# Designing a minibinder for IsdG

The target is the heme-degrading monooxygenase IsdG from Bacillales.

Target sequence: MFVQIRKWIVTEGNSLKIIERFSKKPGQGPTMLEQREGFIGRELLVKNVRRGEEEVVMIIRWESEDAWKAWEKSPEHIAGHKAKIKEHGGKPPKPDFVISMEHGNYTVVE

Starting binder: SAKEYFAILDEFPEFFYQLFLDLAEVQGNKSLYNKIKSAKGKSVAELLKIAVDDKNEVILEFAYYPMQNYISGFDEKDFNALVEEVKKQ

The two are predicted to dock like this:
């Protein structure tokens, strides 16, 4: 199993903006990602805190690294990025409320 | 090392080609668009050099995030090292 983990640290009150960005809208059907061969699931986690900096974690699980690479190389994935570029008007992608973002690719060992 | 990173990135050359081409199009930068289009099928290092030579800070900022996605533990220091490496070419 191949796992991707992305972690955002954001300013107080702004984890909801990350959650909204990646959450499905009411009535939205399966995404192209969710329909890919070897896609297992995606989880969006928020760290339980009372105040201060907030943390959001996204976990994406694949049956294999090759399944993930096939998605990344797919015309559907590339076209999705084109749409995001048009939406942002070529503006840099990092919002001001994001303090840091880390990403890791992992192989499950147990 | 920069060679190891470019070897990983060259597994995804169509992604970087299309990303840079689309960004140049949105900018209305026809000269850069044509340079990128003429570099179709080239390495990620060659594409990155085109953006570096153009001093295109927006394309460079957009390039960082997919590199981070493809290379586990990749950070801004690593990206800056790639940029410095292509300047030597």
């Amino acid at each position: 199993m191949f796992v991707q983990i992305r972690k955002w640290i954001v300013t107080e009150g702004n984890s909801l903006k990350i959650i909204e960005r990646f959450s499905k809208k009411p009535g939205q059907g399966p995404t192209m990602l969710e329909q890919r061969e070897g896609f297992i699931g995606r989880e969006l986690l928020v760290k339980n805190v009372r105040r201060g900096e907030e943390e959001v974690v996204m976990i994406i699980r694949w049956e294999s690294e090759d399944a993930w690479k096939a998605w990344e190389k797919s015309p559907e994935h590339i076209a999705g990025h084109k749409a995001k570029i048009k939406e942002h008007g070529g503006k840099p992608p990092k919002p001001d409320f994001v303090i840091s973002m880390e990403h890791g690719n992992y192989t499950v060992v147990e | 090392s920069a060679k190891e990173y470019f070897a990983i990135l060259d597994e995804f050359p169509e992604f970087f080609y299309q990303l840079f081409l689309d960004l140049a199009e949105v900018q209305g930068n026809k000269s850069l668009y044509n340079k990128i289009k003429s570099a179709k099928g080239k390495s990620v290092a060659e594409l990155l050099k085109i953006a570096v030579d153009d001093k295109n800070e927006v394309i460079l900022e957009f390039a960082y995030y997919p590199m981070q996605n493809y290379i586990s533990g990749f950070d801004e220091k690593d990206f800056n090292a790639l940029v410095e490496e292509v300047k030597k070419q």

All structures and binding outcomes here are computed, not measured.

## Around target K69 and P93

Problem 1. Binder E11 forms a salt bridge with target K69, and Y65 rests on target P93 and M101. What is the predicted net effect of E11K+Y65K on binding?

Solution. A large loss, and the starting binder remains the working design. No reliable complex emerges to inspect, but added positive charge may be unwelcome on this lysine-rich surface.

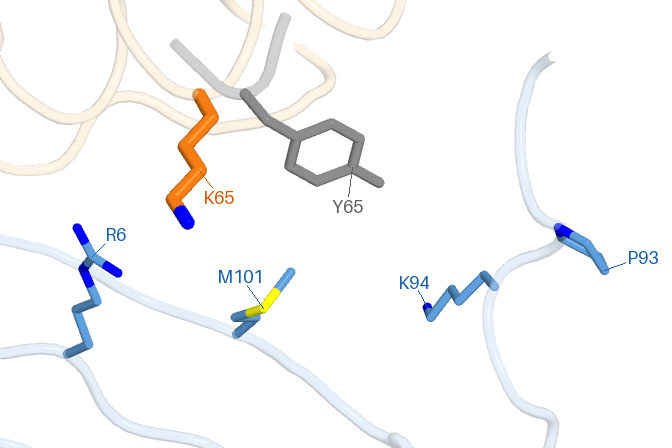
Y65K beside target R6, P93, K94 and M101, with the old side chain gray, the new one orange and target residues blue. The close-ups each come from a single predicted structure, whose polar contacts are dashed; the discussion ignores those that don't recur across predictions.

Problem 2. Binder F12 lies against target K69, E72 and K73, and E61 against target P92 and P93. If we make F12Y+E61D, do we lose predicted affinity?

Solution. Yes, it falls. Y12 leaves K69, and D61, probably too short, only grazes the prolines. Backbone hydrogen bonds from target M101 and N105 to the binder also disappear.

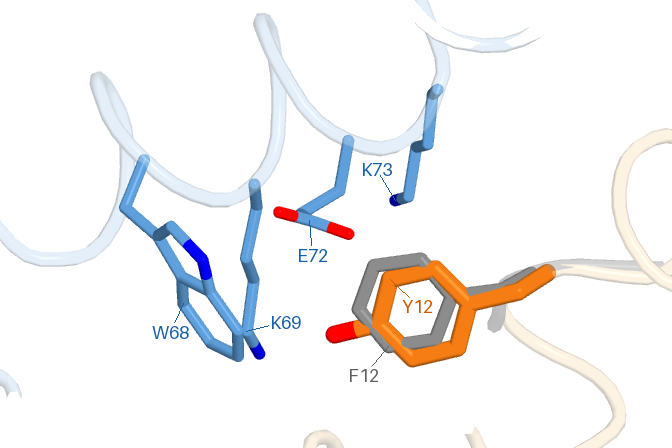
F12Y with target W68, K69, E72 and K73.

Problem 3. Binder L19 touches target I85, while Y65 covers target P93 and M101. Does L19E+Y65F disrupt the modelled association?

Solution. No, it is about the same, and the working design stands. E19 keeps I85 and hydrogen-bonds to target H81. F65 keeps its partners and adds target K94, suggesting that the tyrosine hydroxyl is dispensable.

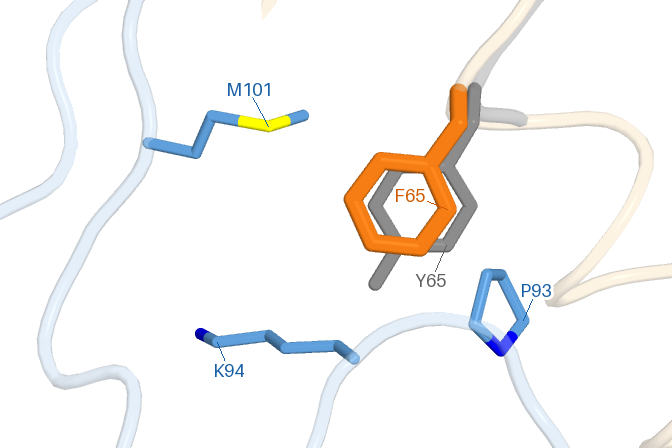
Y65F with target P93, K94 and M101.

Problem 4. Binder E14 sits against target I78, and V58 skims target G90. So if I introduce E14L+V58D, does predicted binding go down?

Solution. No, it goes up, and both changes join the working design. L14 offers I78 a nonpolar partner, while D58 brushes target P92 and brings negative charge toward a lysine-bearing loop. Either could help. Binder L23 and V26 also reach target G90 and K86, respectively.

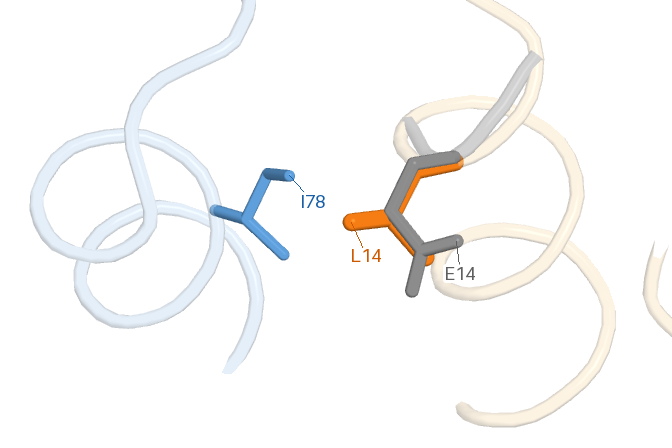
E14L with target I78.

Problem 5. Binder F12 rests on target K69, E72 and K73. N69 hydrogen-bonds to target R6 and H103, and through its backbone to H103 and N105. Would F12R+N69A make the binder better?

Solution. Probably not; it looks much worse, with no dependable pose. Arginine beside lysines may be repelled, and alanine cannot make side-chain hydrogen bonds, but both explanations are guesses.

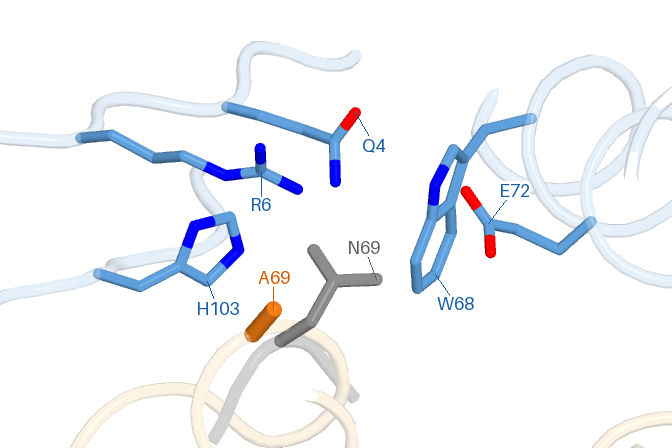
N69A laid onto the earlier pose, with target Q4, R6, W68, E72 and H103.

Problem 6. Binder F12 covers target K69, E72 and K73, and Y65 now meets target P93, K94 and M101. Does F12E+Y65L strengthen the binder's predicted hold?

Solution. No, it weakens greatly. E12 forms a salt bridge with K73, L65 keeps only M101, and binder L14 leaves target I78. The new charge pairing seemingly cannot replace the broad packing of the rings.

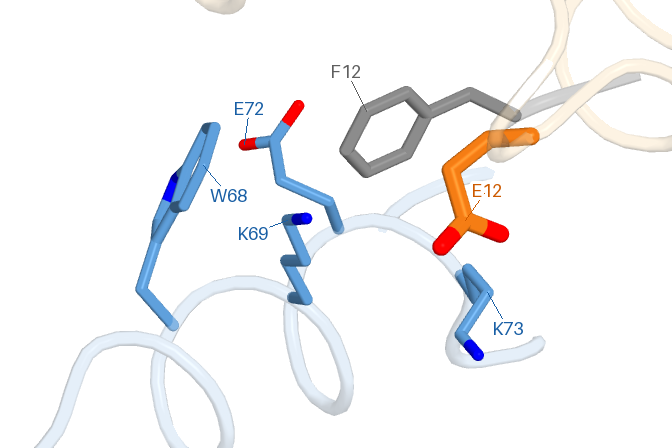
F12E with target W68, K69, E72 and K73.

## The target's G90 loop and its neighbours

Problem 7. Binder F62 contacts target H81, I85 and the G90–P93 loop. Q68 touches target H103 and hydrogen-bonds to the backbone of target M101. What is the net effect of F62W+Q68M on modelled binding?

Solution. A net gain, and both changes are kept. W62 trades H81 for target K84 and hydrogen-bonds to the G90 backbone, which phenylalanine's ring cannot do. M68 packs against M101 and H103. Binder D58 gains a salt bridge with target K91, and binder G73 a backbone hydrogen bond with H103. Either change could underlie the gain.

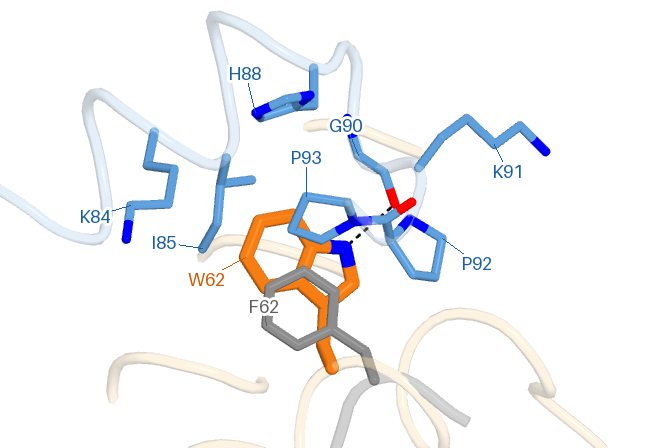
F62W with target K84, I85, H88 and G90–P93.

Problem 8. Binder E11 pairs with target K69, and F15 lies on target H77 and H81. If we make E11S+F15Y, do we lose predicted affinity?

Solution. Yes, it falls sharply. Y15 keeps both histidines and adds a hydrogen bond to H81, but S11 merely grazes target K73, and binder N69 loses a hydrogen bond to target E72. The missing salt bridge is a plausible cause, though the hydroxyl may also fit poorly.

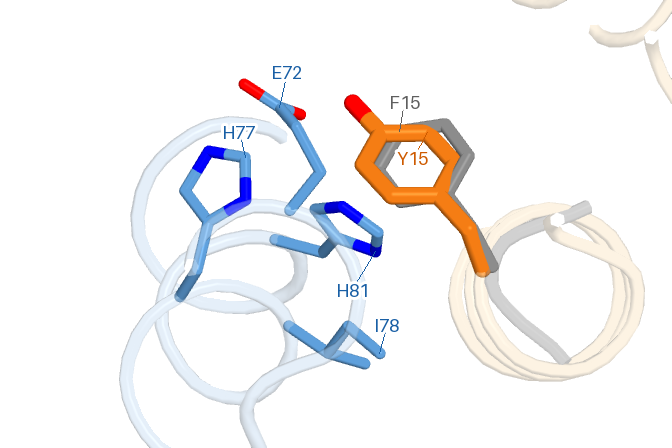
F15Y with target E72, H77, I78 and H81.

Problem 9. Binder L19 touches target I85, and the N69 side chain now hydrogen-bonds to target Q4, E72 and H103. Does L19D+N69D disrupt the computed association?

Solution. Yes, it does. D19 hydrogen-bonds to target H81 but, unlike the longer glutamate of round 3, leaves I85. D69 keeps its backbone bonds and swaps the amide's partners for a salt bridge with target R6. A carboxylate may sit poorly near E72.

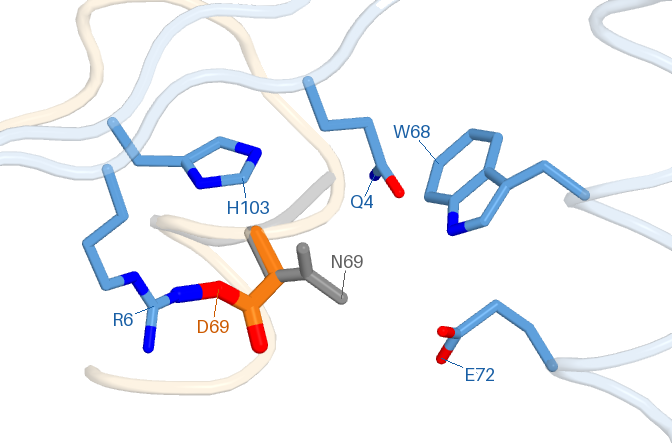
N69D with target Q4, R6, W68, E72 and H103.

Problem 10. Binder L14 is paired with target I78, and V26 with target I85 and G89. So if I introduce L14W+V26H, does predicted binding go down?

Solution. Yes, it drops steeply. W14 moves from I78 to target K73. H26 adds hydrogen bonds to the backbone of target G89 and G90, while binder L23 loses G90. The larger side chains may disturb the fit, though the contacts do not explain so large a fall.

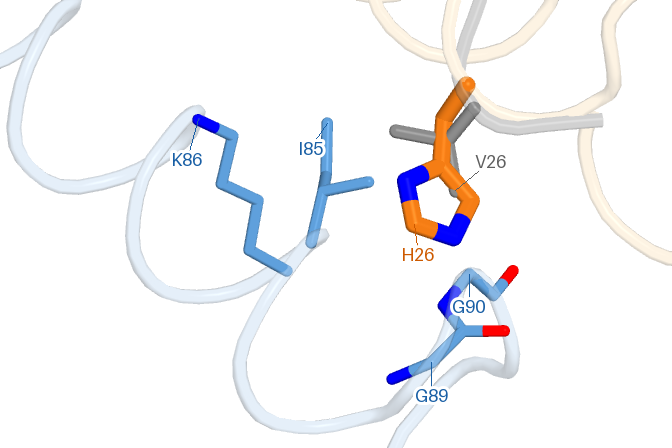
V26H with target I85, K86, G89 and G90.

Problem 11. Binder W62 spans target K84, I85 and G90–P93, and N69 bonds to target Q4, E72, H103 and N105. Would W62V+N69Q make the binder better?

Solution. Probably not; it looks worse. V62 reaches only K91 and P92, without the G90 hydrogen bond. Q69 keeps its backbone bonds, but its side chain now hydrogen-bonds to target R6. Valine is likely too small, and glutamine may overshoot.

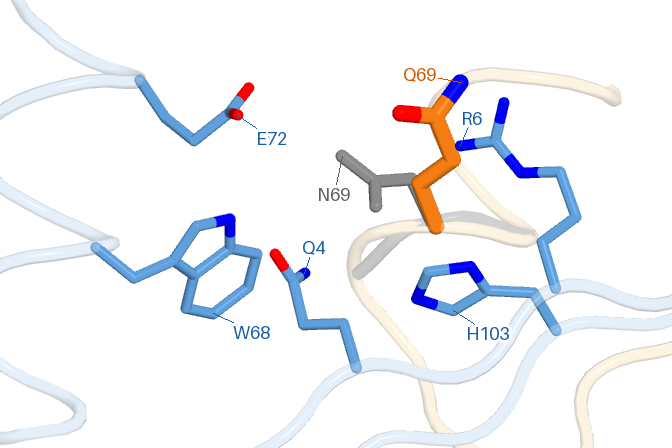
N69Q with target Q4, R6, W68, E72 and H103.

## Along target I85 and M101

Problem 12. Binder Q18 rests on target I78, and L23 on target I85 and G90. Does Q18K+L23F strengthen the modelled hold?

Solution. No, it gets weaker. Both new residues keep the old partners, but binder W62 loses its G90 hydrogen bond and V26 leaves target G89. The ring may crowd the loop, or K18 may be repelled by nearby target lysines.

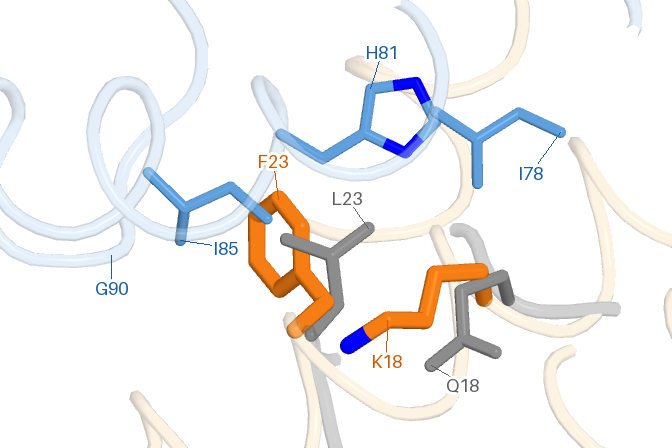
Q18K+L23F with target I78, H81, I85 and G90.

Problem 13. Binder D22 touches target K82, and L23 meets target I85 and G90. What is the predicted net effect of D22F+L23I?

Solution. A net gain in binding, and both changes enter the working design. F22 spreads across target K82, I85 and K86, while I23 keeps only I85. Binder E61 gains a salt bridge with target K94, and F15 reaches target I78. The new ring plausibly helps by covering isoleucine and the nonpolar stems of the lysines, though its effect is not isolated.

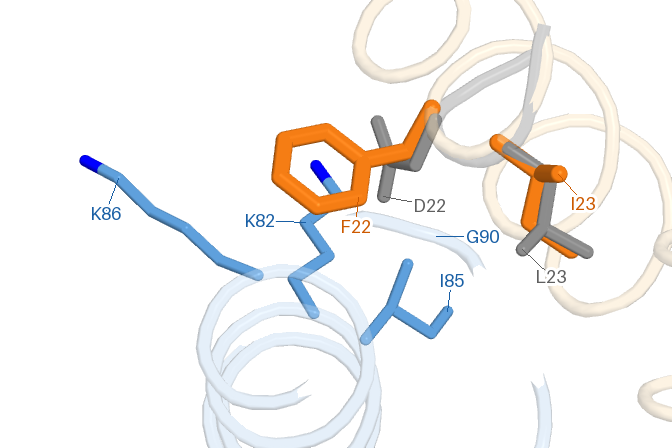
D22F+L23I with target K82, I85, K86 and G90.

Problem 14. Binder I23 leans on target I85, and M68 on target M101 and H103. If we make I23H+M68V, do we lose predicted affinity?

Solution. Yes, a great deal. H23 adds a hydrogen bond to the target G90 backbone and V68 keeps both partners, but binder Y65 leaves M101 and E61 packs less against target K94. A ring at 23 may again crowd the loop, and branched valine may suit the helix less than methionine does.

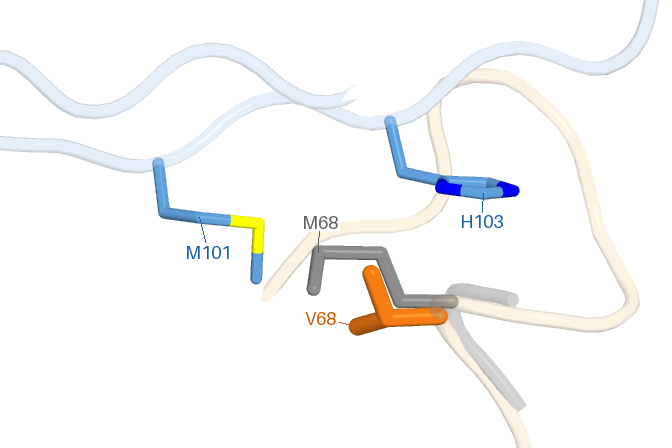
M68V with target M101 and H103.

Problem 15. Binder W62 covers target I85 and G90–P93, and M68 covers target M101 and H103. Does W62Y+M68K disrupt the modelled association?

Solution. Yes, severely. Y62 loses G90, including the hydrogen bond, and P93. K68 hydrogen-bonds to the M101 backbone and shifts from H103 to target E102. Reduced loop coverage and charge beside methionine could both contribute.

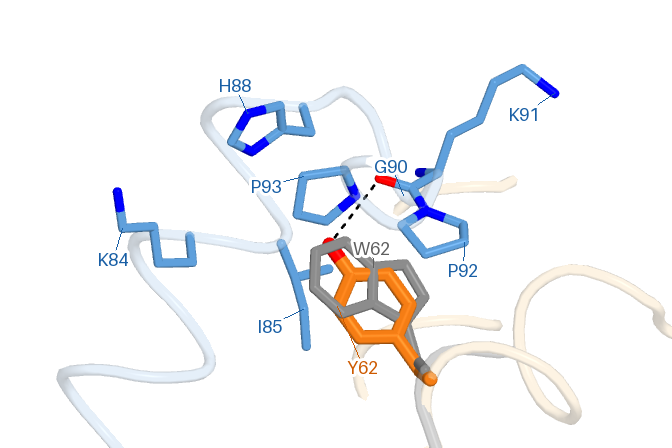
W62Y with target K84, I85, H88 and G90–P93.

## Around target E72 and I78

Problem 16. Binder F12 contacts target K69, E72 and K73, and L19 contacts target I85. So if I introduce F12Y+L19R, does predicted binding go down?

Solution. Yes, it plunges, leaving no trustworthy pose. Y12 still allowed one in round 2, which casts suspicion on a long, positive R19 near the target's lysines. The backgrounds differ, so this is tentative.

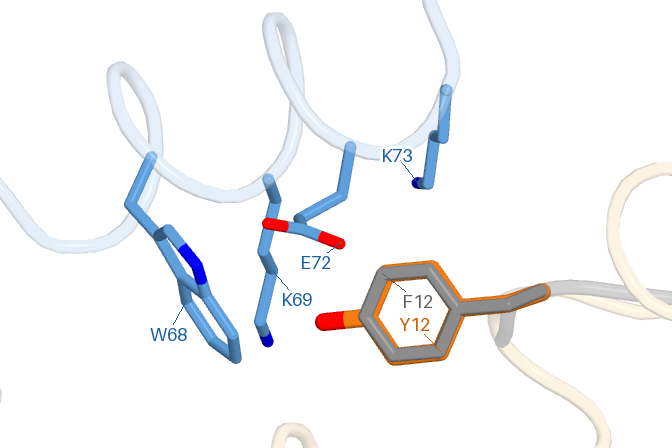
F12Y laid onto the earlier pose, with target W68, K69, E72 and K73.

Problem 17. Binder E11 forms a salt bridge with target K69, while Y70 packs against target W68 and E72 and hydrogen-bonds to the latter. Would E11Q+Y70R make the binder better?

Solution. Probably not; it looks worse. Q11 keeps only a hydrogen bond to K69. R70 still touches W68 and forms a salt bridge with E72, but binder L19 leaves target I85. Losing the charge at 11 or the ring at 70 may outweigh the new pairing.

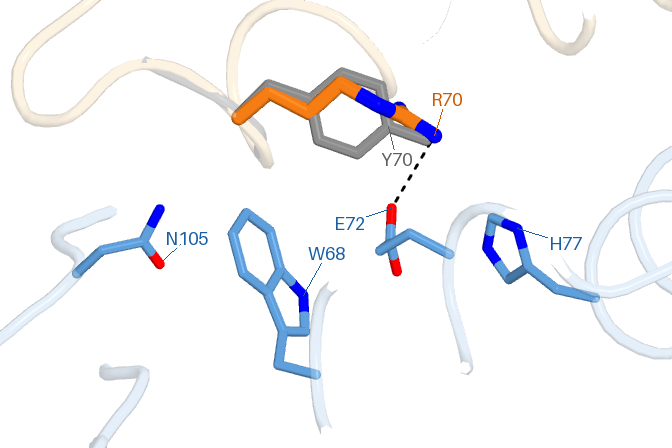
Y70R with target W68, E72, H77 and N105.

Problem 18. Binder F22 lies across target K82, I85 and K86, and the N69 side chain bonds to target Q4 and E72. Does F22D+N69D strengthen the predicted hold?

Solution. No, it weakens. D22 touches only K82, and D69 again trades its partners for a salt bridge with target R6. N69D also features in the loss in round 9, so this reversal cannot establish the value of F22 alone.

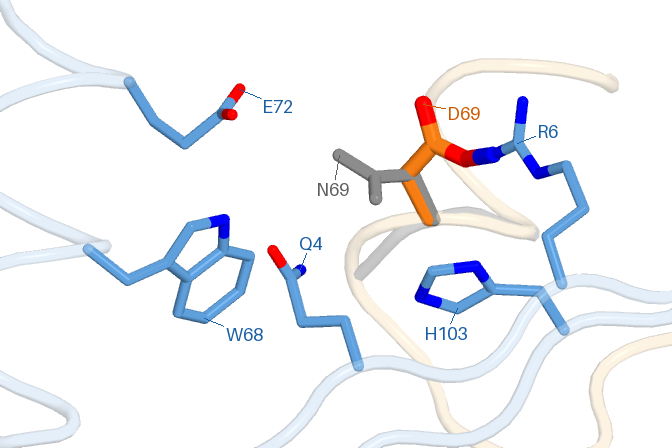
N69D with target Q4, R6, W68, E72 and H103.

Problem 19. Binder Q18 meets target I78, and I23 meets target I85. What is the net effect of Q18A+I23T on computed binding?

Solution. Essentially none, and the working design stays. A18 only skims target I78 and K82, T23 only skims target I85 and G90, and binder F15 leaves I78. Close packing at 18 and 23 therefore seems to contribute little.

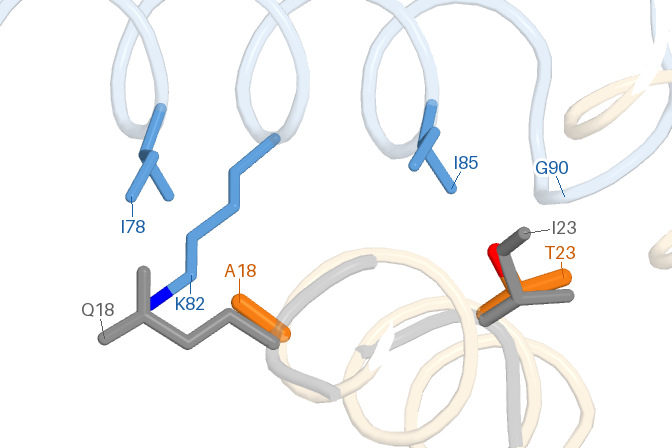
Q18A+I23T with target I78, K82, I85 and G90.

## What the target wants

The best design comes from round 13 and carries E14L+D22F+L23I+V58D+F62W+Q68M. It is predicted to bind far better than the start, with a confidently modelled interface.

Final binder: SAKEYFAILDEFPLFFYQLFLFIAEVQGNKSLYNKIKSAKGKSVAELLKIAVDDKNEDILEWAYYPMMNYISGFDEKDFNALVEEVKKQ

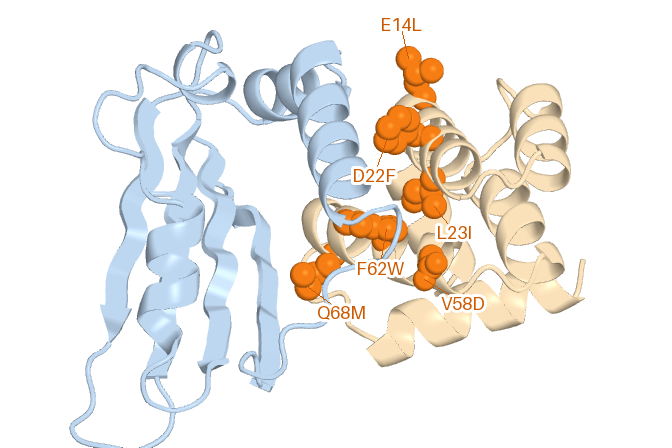
The final complex, with the target pale blue, the binder pale orange and the changed side chains as orange spheres.

Because changes come in pairs, preferences at single positions are inferences. The predictions favor broad aromatic contacts: binder F12 on target K69, E72 and K73, F15 on the target's H77 and H81, F22 on target K82, I85 and K86, and W62 on the target's G90 loop. Tyrosine or phenylalanine at binder 65 and methionine at 68 suit target M101, and binder Y70 suits target W68 and E72.

They also favor acidic binder residues at 11, 58 and 61, facing target K69, K91 and K94. Asparagine is preferred at binder 69, bonding to target Q4 and E72 while its backbone pairs with target H103 and N105. Binder 19 accepts leucine or glutamate, both able to reach target I85, and 18 and 23 tolerate small side chains. Binder L14 arrives with a gain but makes no clear contact in the final model.

The predictions argue against added positive charge, rings at binder 23, and smaller residues at 62. Above all, they discourage giving up broad packing for a new hydrogen bond or salt bridge, since such bonds appear repeatedly in designs expected to bind worse.